Mutating a minibinder against a VCBS repeat-containing protein

The target is a VCBS repeat-containing protein from Bacillaceae, or possibly one domain of it. Its binding site is made mostly of loops, which mix aromatic and aliphatic side chains with small polar residues and several acids.

Target sequence: MKAVKYVFLCACFLFVNFPLQADAAQKSEEVKLKSYMIDVTGDGQKDQLTLYGIPFNEKTKYFKEFKLVSINQKGKAVHHVTGGFSPSLLFADINSDRALEVILEIPTGGSAHSCDYYAFNVYNQEIEELPLPKPLNLNGSFKNNYRANFIIPENNQSFVLNLIKHKPVYDKLGLYKKGKLNEPQETLIGEFHSLTAKDVNHDGINELIGKQTISGASVSDVIAEVSSFWNYEQEKWVLKNVLVNSK

Starting design, a minibinder of 63 residues: MEITKEQAREIVKKYRKNNPKAAERIEYHLEMLPNPTIKIRPTSQGIYFQIIYDGKVYDDELK

Structure prediction before any mutation:
């Protein structure tokens, strides 16, 4: 069972209009996925924010492209991003100003449960993409006696995981023989599968918390979850802490 | 190991019978992402793919 936690805001559509004629003519084009009436421009008035997807074909849940559209009395803004699977939107003030940023989560669909993330500032006539933290570049190697050694290059931290509870499986797979590693092999590190905004320190400033999975013998062989904590400082995301939860 | 898109398609075809959903997902990304960097690495149970485009990574495993 995966321990993926994500936070998203869902708004009910106030009016969903699906004209029958347009439905037939636009079947291969775009599909309305999410719609919100929310102040994302920071002017105190709600904007109509809509996320569209262009399906790869009629039989798949994969979208080849997403389009974000904001409409208010002062204008219209449009932004396109690459596709993926069933997307989610999250609204949060990640730099402690008055405006909500828009965070788009797009599952890539793989067995690692990785997602692509985008963040946006929305203006009356423009949607600006904001930087987000990059996933940690963890390097891990299996060692004798059911251990794995790791280096986190971003903060020069290192650690060791004890994998003895995986011994029956790893022996059966031939990764080890009587505690000796059969050949050099690296662990796997996934991309973010969660990226959430939270006021972790209760200081009134939201942090971003990214989560990545460390896998052993295969992507599905989860051996740890890594949480990275990021502050937005001087227009950059700064890594403040890393926690490792062995599985 | 970095491979070409054509090489990636050949590997996907080889594994499709046993892993059709992962093969389909990888093919979607190979088709939709213009000029990606494609890396593979063997695992104990299969082949780990990373398709890299515009700083984003689309990863999956073919078993």
């Amino acid at each position: 069972m995966k321990a993926v936690k994500y936070v998203f805001l869902c708004a009910c559509f106030l009016f969903v209009n699906f004209p029958l004629q347009a439905d037939a003519a636009q079947k291969s084009e775009e599909v309305k996925l999410k719609s919100y009436m929310i102040d994302v421009t920071g002017d105190g008035q709600k904007d109509q924010l809509t996320l569209y997807g262009i399906p790869f074909n009629e039989k798949t849940k994969y979208f080849k492209e997403f389009k974000l559209v904001s409409i208010n009395q002062k204008g219209k803004a449009v932004h396109h991003v690459t596709g993926g699977f069933s997307p989610s939107l999250l609204f949060a003030d990640i730099n402690s100003d008055r405006a909500l940023e828009v965070i788009l989560e797009i599952p890539t669909g793989g067995s690692a449960h990785s997602c692509d993330y985008y963040a946006f500032n929305v203006y009356n006539q423009e949607i600006e993409e904001l930087p987000l933290p990059k996933p940690l570049n963890l390097n891990g190697s299996f060692k004798n006696n059911y251990r794995a050694n790791f280096i986190i290059p971003e903060n020069n931290q290192s650690f060791v995981l004890n994998l003895i509870k995986h011994k029956p499986v790893y022996d059966k797979l031939g990764l080890y023989k009587k505690g000796k590693l059969n050949e050099p092999q690296e662990t796997l590190i996934g991309e973010f599968h969660s990226l959430t905004a939270k006021d972790v320190n209760h200081d009134g400033i939201n942090e971003l918390i990214g989560k990545q999975t460390i896998s052993g013998a295969s992507v599905s062989d989860v051996i740890a979850e890594v949480s990275s904590f990021w502050n937005y400082e001087q227009e950059k995301w700064v890594l403040k802490n890393v926690l490792v939860n062995s599985k | 190991m970095e491979i070409t898109k054509e090489q990636a398609r050949e590997i996907v075809k080889k594994y499709r019978k046993n892993n059709p959903k992962a093969a389909e997902r990888i093919e979607y990304h190979l088709e939709m992402l213009p000029n990606p960097t494609i890396k593979i690495r063997p695992t104990s149970q299969g082949i780990y793919f990373q398709i890299i485009y515009d700083g984003k990574v689309y990863d999956d495993e073919l078993k």

All structures and changes in binding described here come from computation rather than experiment. Each variant is made from the working design, the best so far, and compared with it.

The first variant, L33Y, is expected to be a much weaker binder. Leu33 sits in a binder loop and only grazes the target's Thr82. With tyrosine there, no reliable bound structure emerges. The larger ring may not fit, though so light a contact explains little.

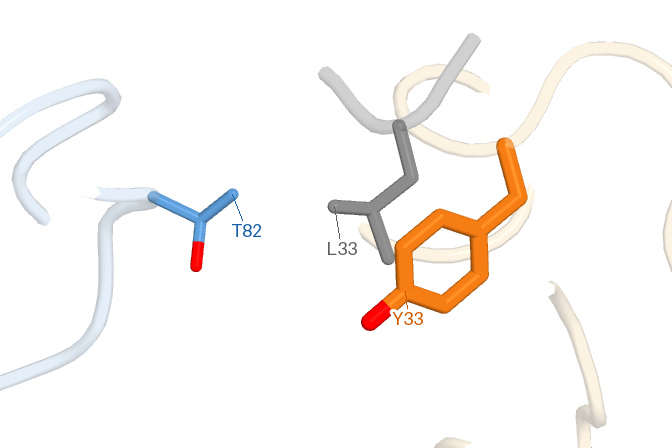
L33Y beside the target's Thr82, with the old side chain in gray, the new one in orange and the target in blue. In every panel, a dashed line is a polar contact in that particular model; the description keeps to bonds found in a majority of the models.

V57I, in the binder's third strand, is expected to give a weaker binder. Isoleucine rests against the target's Glu191 as valine does, but the binder's Arg25 and Asp60 lose their hydrogen bonds to the target backbone at Gly109 and Ser111. The extra carbon may disturb how the binder sits.

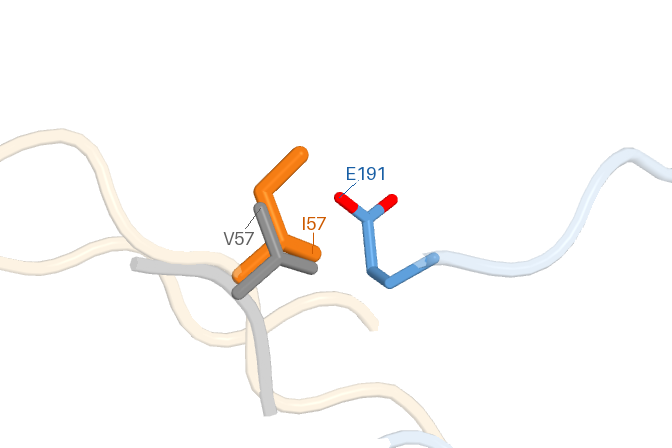
V57I beside the target's Glu191.

With E24K+Y28W+S44D+D59A, a much weaker binder is expected. The binder's Glu24 has no lasting contact, but its Tyr28 lies against the target's Phe56, Thr60 and Tyr62. Its Ser44 hydrogen-bonds to the target's Gln185 and Ala217, and its Asp59 to the target's Ser114. The variant cannot be placed with confidence, and no single mutation can be blamed.

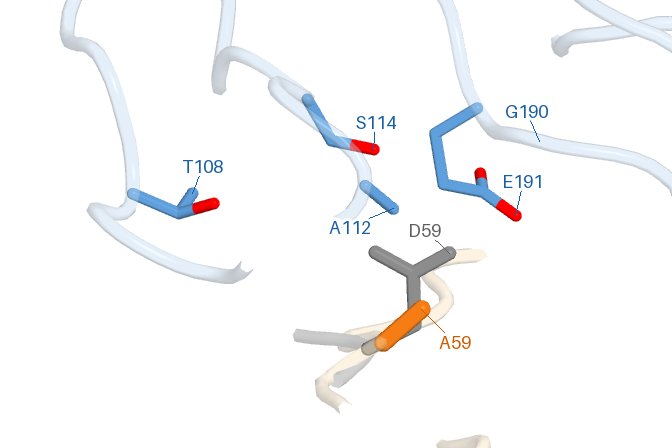
D59A near the target's Ser114 and Glu191.

E24D+Y28L+Q45I+E61D is also expected to be a much weaker binder. It removes the ring of the binder's Tyr28 and the amide of its Gln45, which hydrogen-bonds to the target's Ser218. It also shortens the binder's Glu61, which hydrogen-bonds to the backbone of the target's Val219. Any of these losses could explain why no convincing complex is predicted.

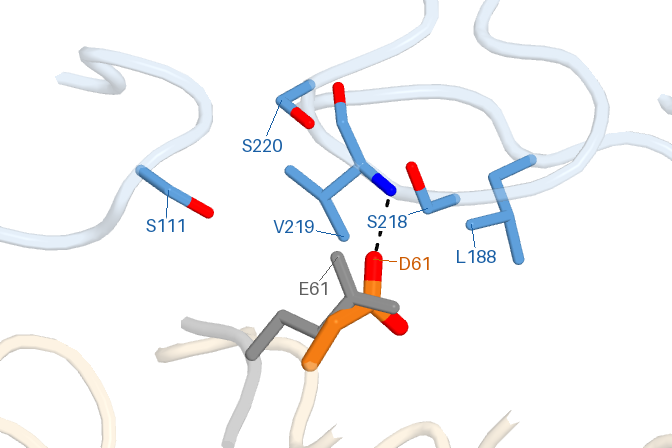
E61D near the target's Ser218, Val219 and Ser220.

E61L alone is expected to make a much weaker binder. Glu61, in the binder's third strand, touches the target's Ser218 and Val219 besides bonding to the backbone there. Leucine's side chain cannot hydrogen-bond, and the binding mode becomes uncertain, which suggests that the polar contact matters. The starting design remains the working design.

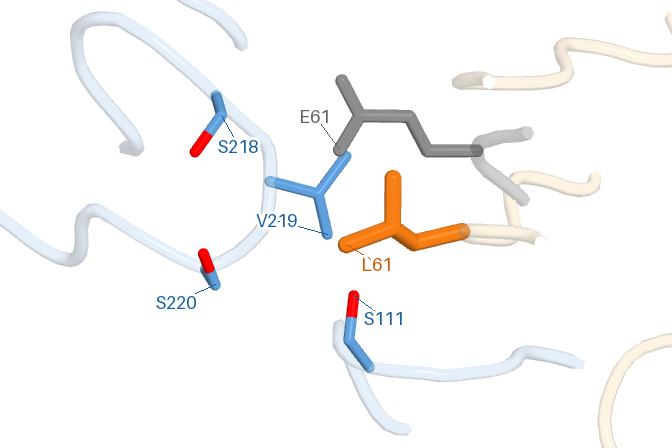
E61L beside the target's Ser218 and Val219.

Q50R, in the binder's second strand, is expected to be a stronger binder. Glutamine only brushes the target's Glu191, whereas the longer, positively charged arginine forms a salt bridge with it, the likely source of the gain. Elsewhere, the binder's Arg41, Thr43 and Ser44 gain packing, although its Arg25 and Ser44 each lose a hydrogen bond. Q50R joins the working design.

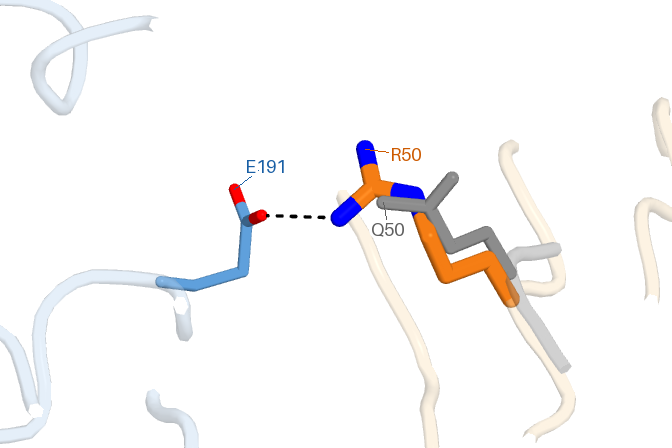
Q50R beside the target's Glu191.

For M32N, the expectation is a much weaker binder. Met32, in the binder's second helix, lies across the target's Tyr62, Lys64 and Thr82. The asparagine variant has no dependable placement, probably because a short polar amide cannot cover that surface as a flexible, nonpolar chain does.

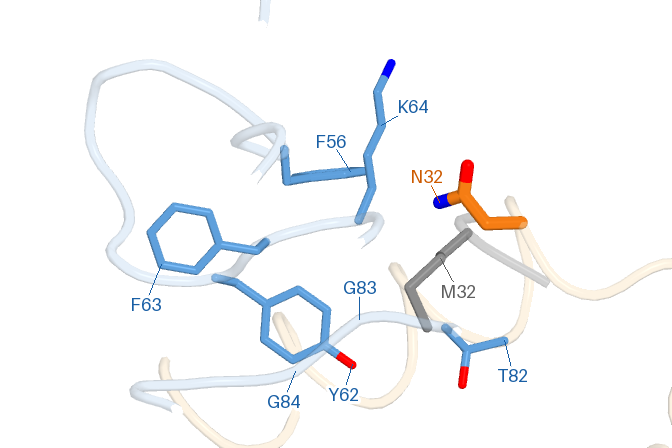
M32N among the target's Tyr62, Lys64 and Thr82.

Y15R+R25I+H29N+Q45K is expected to be a stronger binder. Binder position 15, in the first helix, has no stable target contact before or after. In the second helix, Ile25 keeps arginine's contact with the target's Phe85 and trades the target's Gly110 for Tyr62, setting a nonpolar side chain against aromatic rings. The binder's Asn29 preserves histidine's packing and hydrogen bond with Tyr62, but drops a bond to the target's Thr108 backbone. Lys45, in a binder loop, still touches the target's Ser218 and adds a hydrogen bond to its Ser220.

The binder's Tyr28 also gains a hydrogen bond to the target's Asn57, while its Tyr53 and Tyr58 engage the target's Thr82. The benefit cannot be assigned to one mutation, and all four are carried forward.

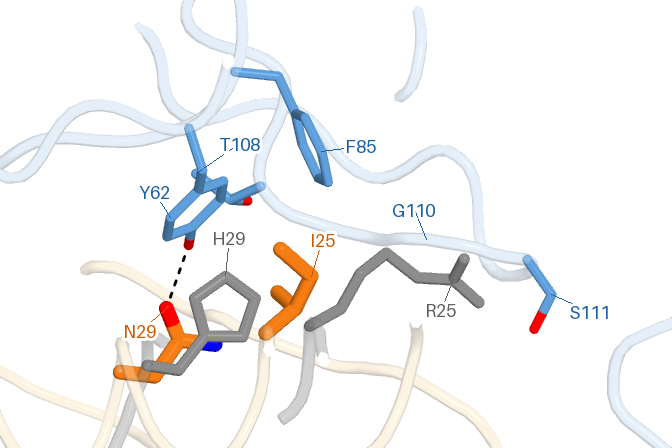
R25I+H29N near the target's Tyr62, Phe85, Thr108 and Gly110.

R50L is expected to produce a much weaker binder. Leucine cannot keep the salt bridge to the target's Glu191, and no trustworthy complex results. Taken with the earlier glutamine, this suggests that binder position 50 benefits from reach and positive charge.

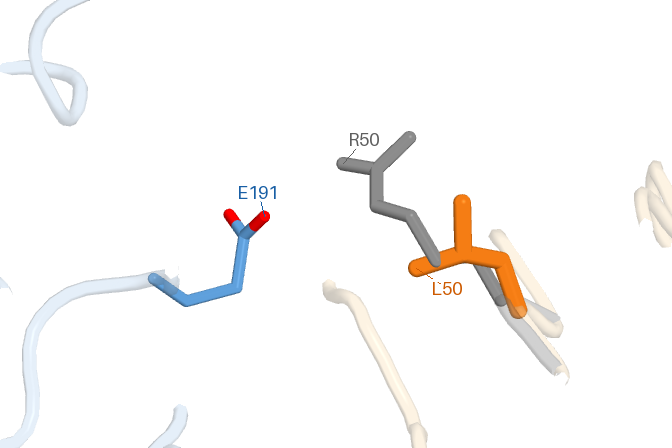
R50L beside the target's Glu191, overlaid on the working design's pose.

Y28H+E31L+Y48A+E61L is expected to be a much weaker binder too. The binder's Tyr28 and Glu31 both lean on the target's Phe56, and its Tyr48 covers the target's Leu188 and Val219, which alanine could hardly do. The variant's position on the target is unresolved. Because E61L was already harmful alone, this says little about the other mutations.

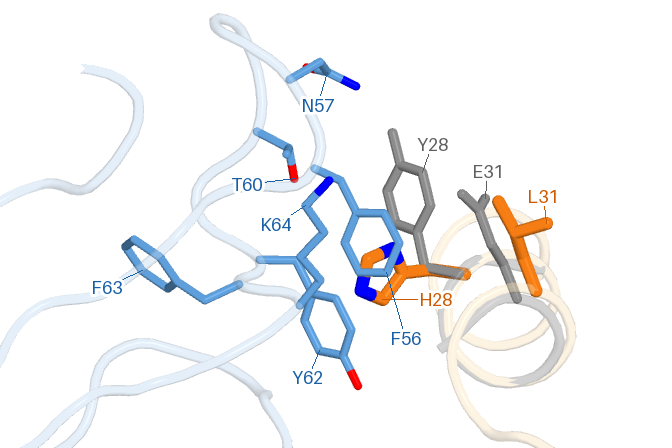
Y28H+E31L near the target's Phe56, Asn57 and Tyr62, overlaid on the working design's pose.

From L33M+R41L+K56W+V57I, a much weaker binder is expected. The binder's Arg41 hydrogen-bonds to the target backbone at Glu186 and Thr187, and its Lys56 lies along the target's Asp116 and Tyr118. Losing both positive charges near acids may be why no clear binding mode remains, but the changes at binder positions 33 and 57 could contribute.

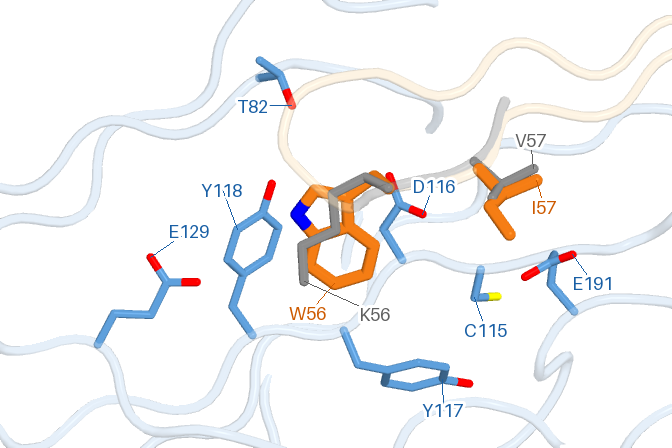
K56W+V57I near the target's Asp116, Tyr118 and Glu191, overlaid on the working design's pose.

R41K, in the binder's first strand, is expected to be a weaker binder. Lysine retains the charge, the hydrogen bonds to the target's Glu186 and Thr187 backbone and the contact with its Leu188, but stops packing against Glu186. Arginine's broad, flat end seems to offer something beyond charge.

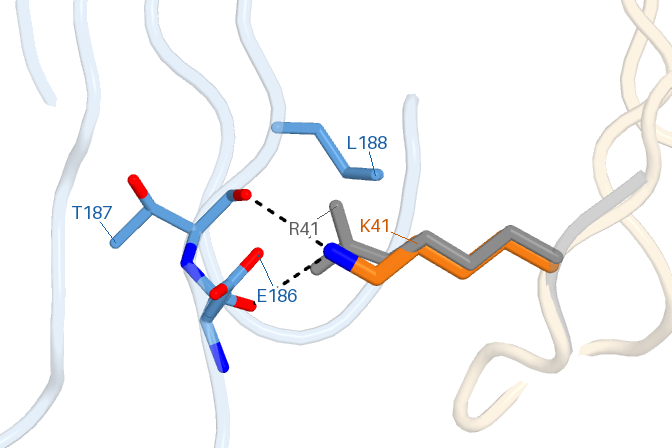
R41K beside the target's Glu186, Thr187 and Leu188.

E61D, now by itself, is expected to give a much weaker binder. Aspartate keeps the charge but is one carbon shorter, and the complex is no longer confidently modelled. It probably cannot reach the backbone of the target's Val219. Together with E61L, this implies that both length and polarity count.

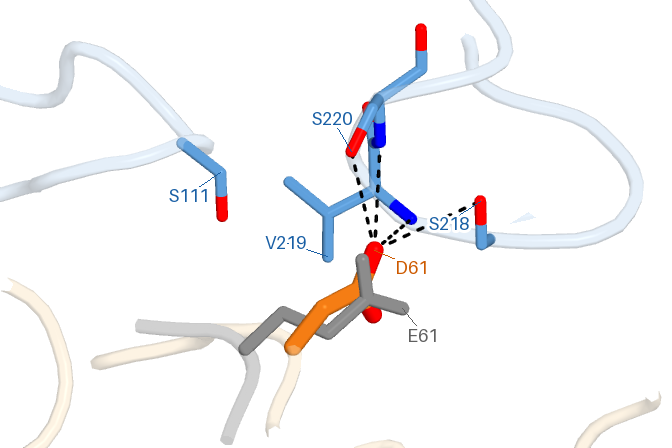
E61D near the target's Ser111, Ser218, Val219 and Ser220.

E24W+R41H+K45L+D59E is expected to be a weaker binder. The binder's new Trp24 settles against the target's Phe56, Thr60 and Tyr62, and its Glu59 gains contacts but brings negative charge close to the target's Glu191. The binder's His41 lacks arginine's bonds to the target backbone, and its Leu45 loses the bond to the target's Ser220. The whole binder shifts, and its residues 25, 28 and 29 give up contacts. The added packing apparently does not repay these costs.

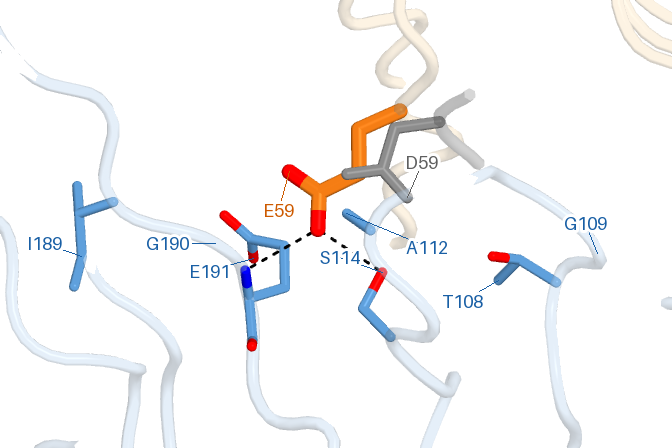
D59E among the target's Ala112, Ser114, Gly190 and Glu191.

V57I, tried on the present working design, is again expected to be a weaker binder. Its backbone hydrogen bonds to the target's Thr108 and Asp116 persist, as does its contact with the target's Glu191. Farther off, the target's Tyr62 loses packing from the binder's Ile25 and Asn29 and gains it from Met32. In both backgrounds, the extra bulk appears to act indirectly.

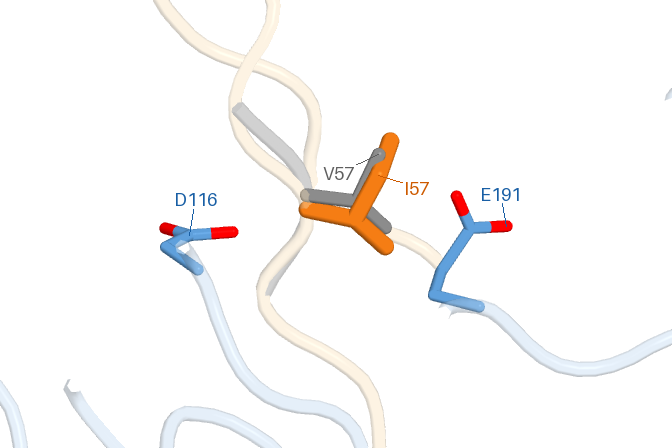
V57I beside the target's Asp116 and Glu191.

With I25V+K45T+Y53Q+D59V, a weaker binder is expected. The binder's Val25 no longer reaches the target's Tyr62, its Thr45 misses the target's Ser220, and its Gln53 lacks tyrosine's contact with the target's Thr82. The binder's Val59 merely skims the target loop where aspartate hydrogen-bonded to Gly110 and Ser114. A new salt bridge from the binder's Lys56 to the target's Asp116, among other gains, seems too little to compensate.

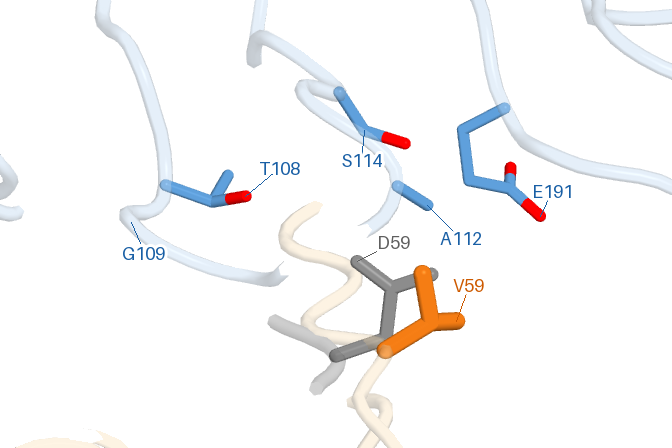
D59V near the target's Ala112 and Ser114.

The best design overall carries Y15R+R25I+H29N+Q45K+Q50R. It is expected to be a much stronger binder than the starting design, and its interface is predicted with confidence.

Final sequence: MEITKEQAREIVKKRRKNNPKAAEIIEYNLEMLPNPTIKIRPTSKGIYFRIIYDGKVYDDELK

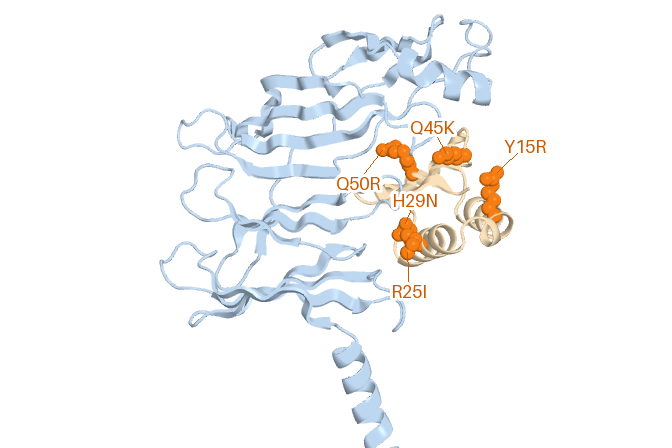
The final complex, with the target in pale blue, the binder in pale orange and the mutated side chains as orange spheres.

For this target, the predictions most clearly favor a binder with Arg50 to pair with the target's Glu191, Glu61 to reach the target's Val219 backbone, and Arg41 to lie along the target loop from Glu186 to Leu188. They also prefer a long, nonpolar methionine at binder position 32, leucine over tyrosine at 33, and valine over isoleucine at 57. Single mutations support each of these choices.

Less certainly, since the evidence comes from combined mutations, they favor the binder's aliphatic Ile25, aromatic Tyr28 and polar Asn29 around the target's Tyr62, along with its Lys45 and Asp59 for hydrogen bonds to target serines. They argue against adding bulk at binder positions 33 and 57, shortening the side chains at 41 and 61 even when the charge is kept, and replacing the charged residues at 50 and 61 with leucine.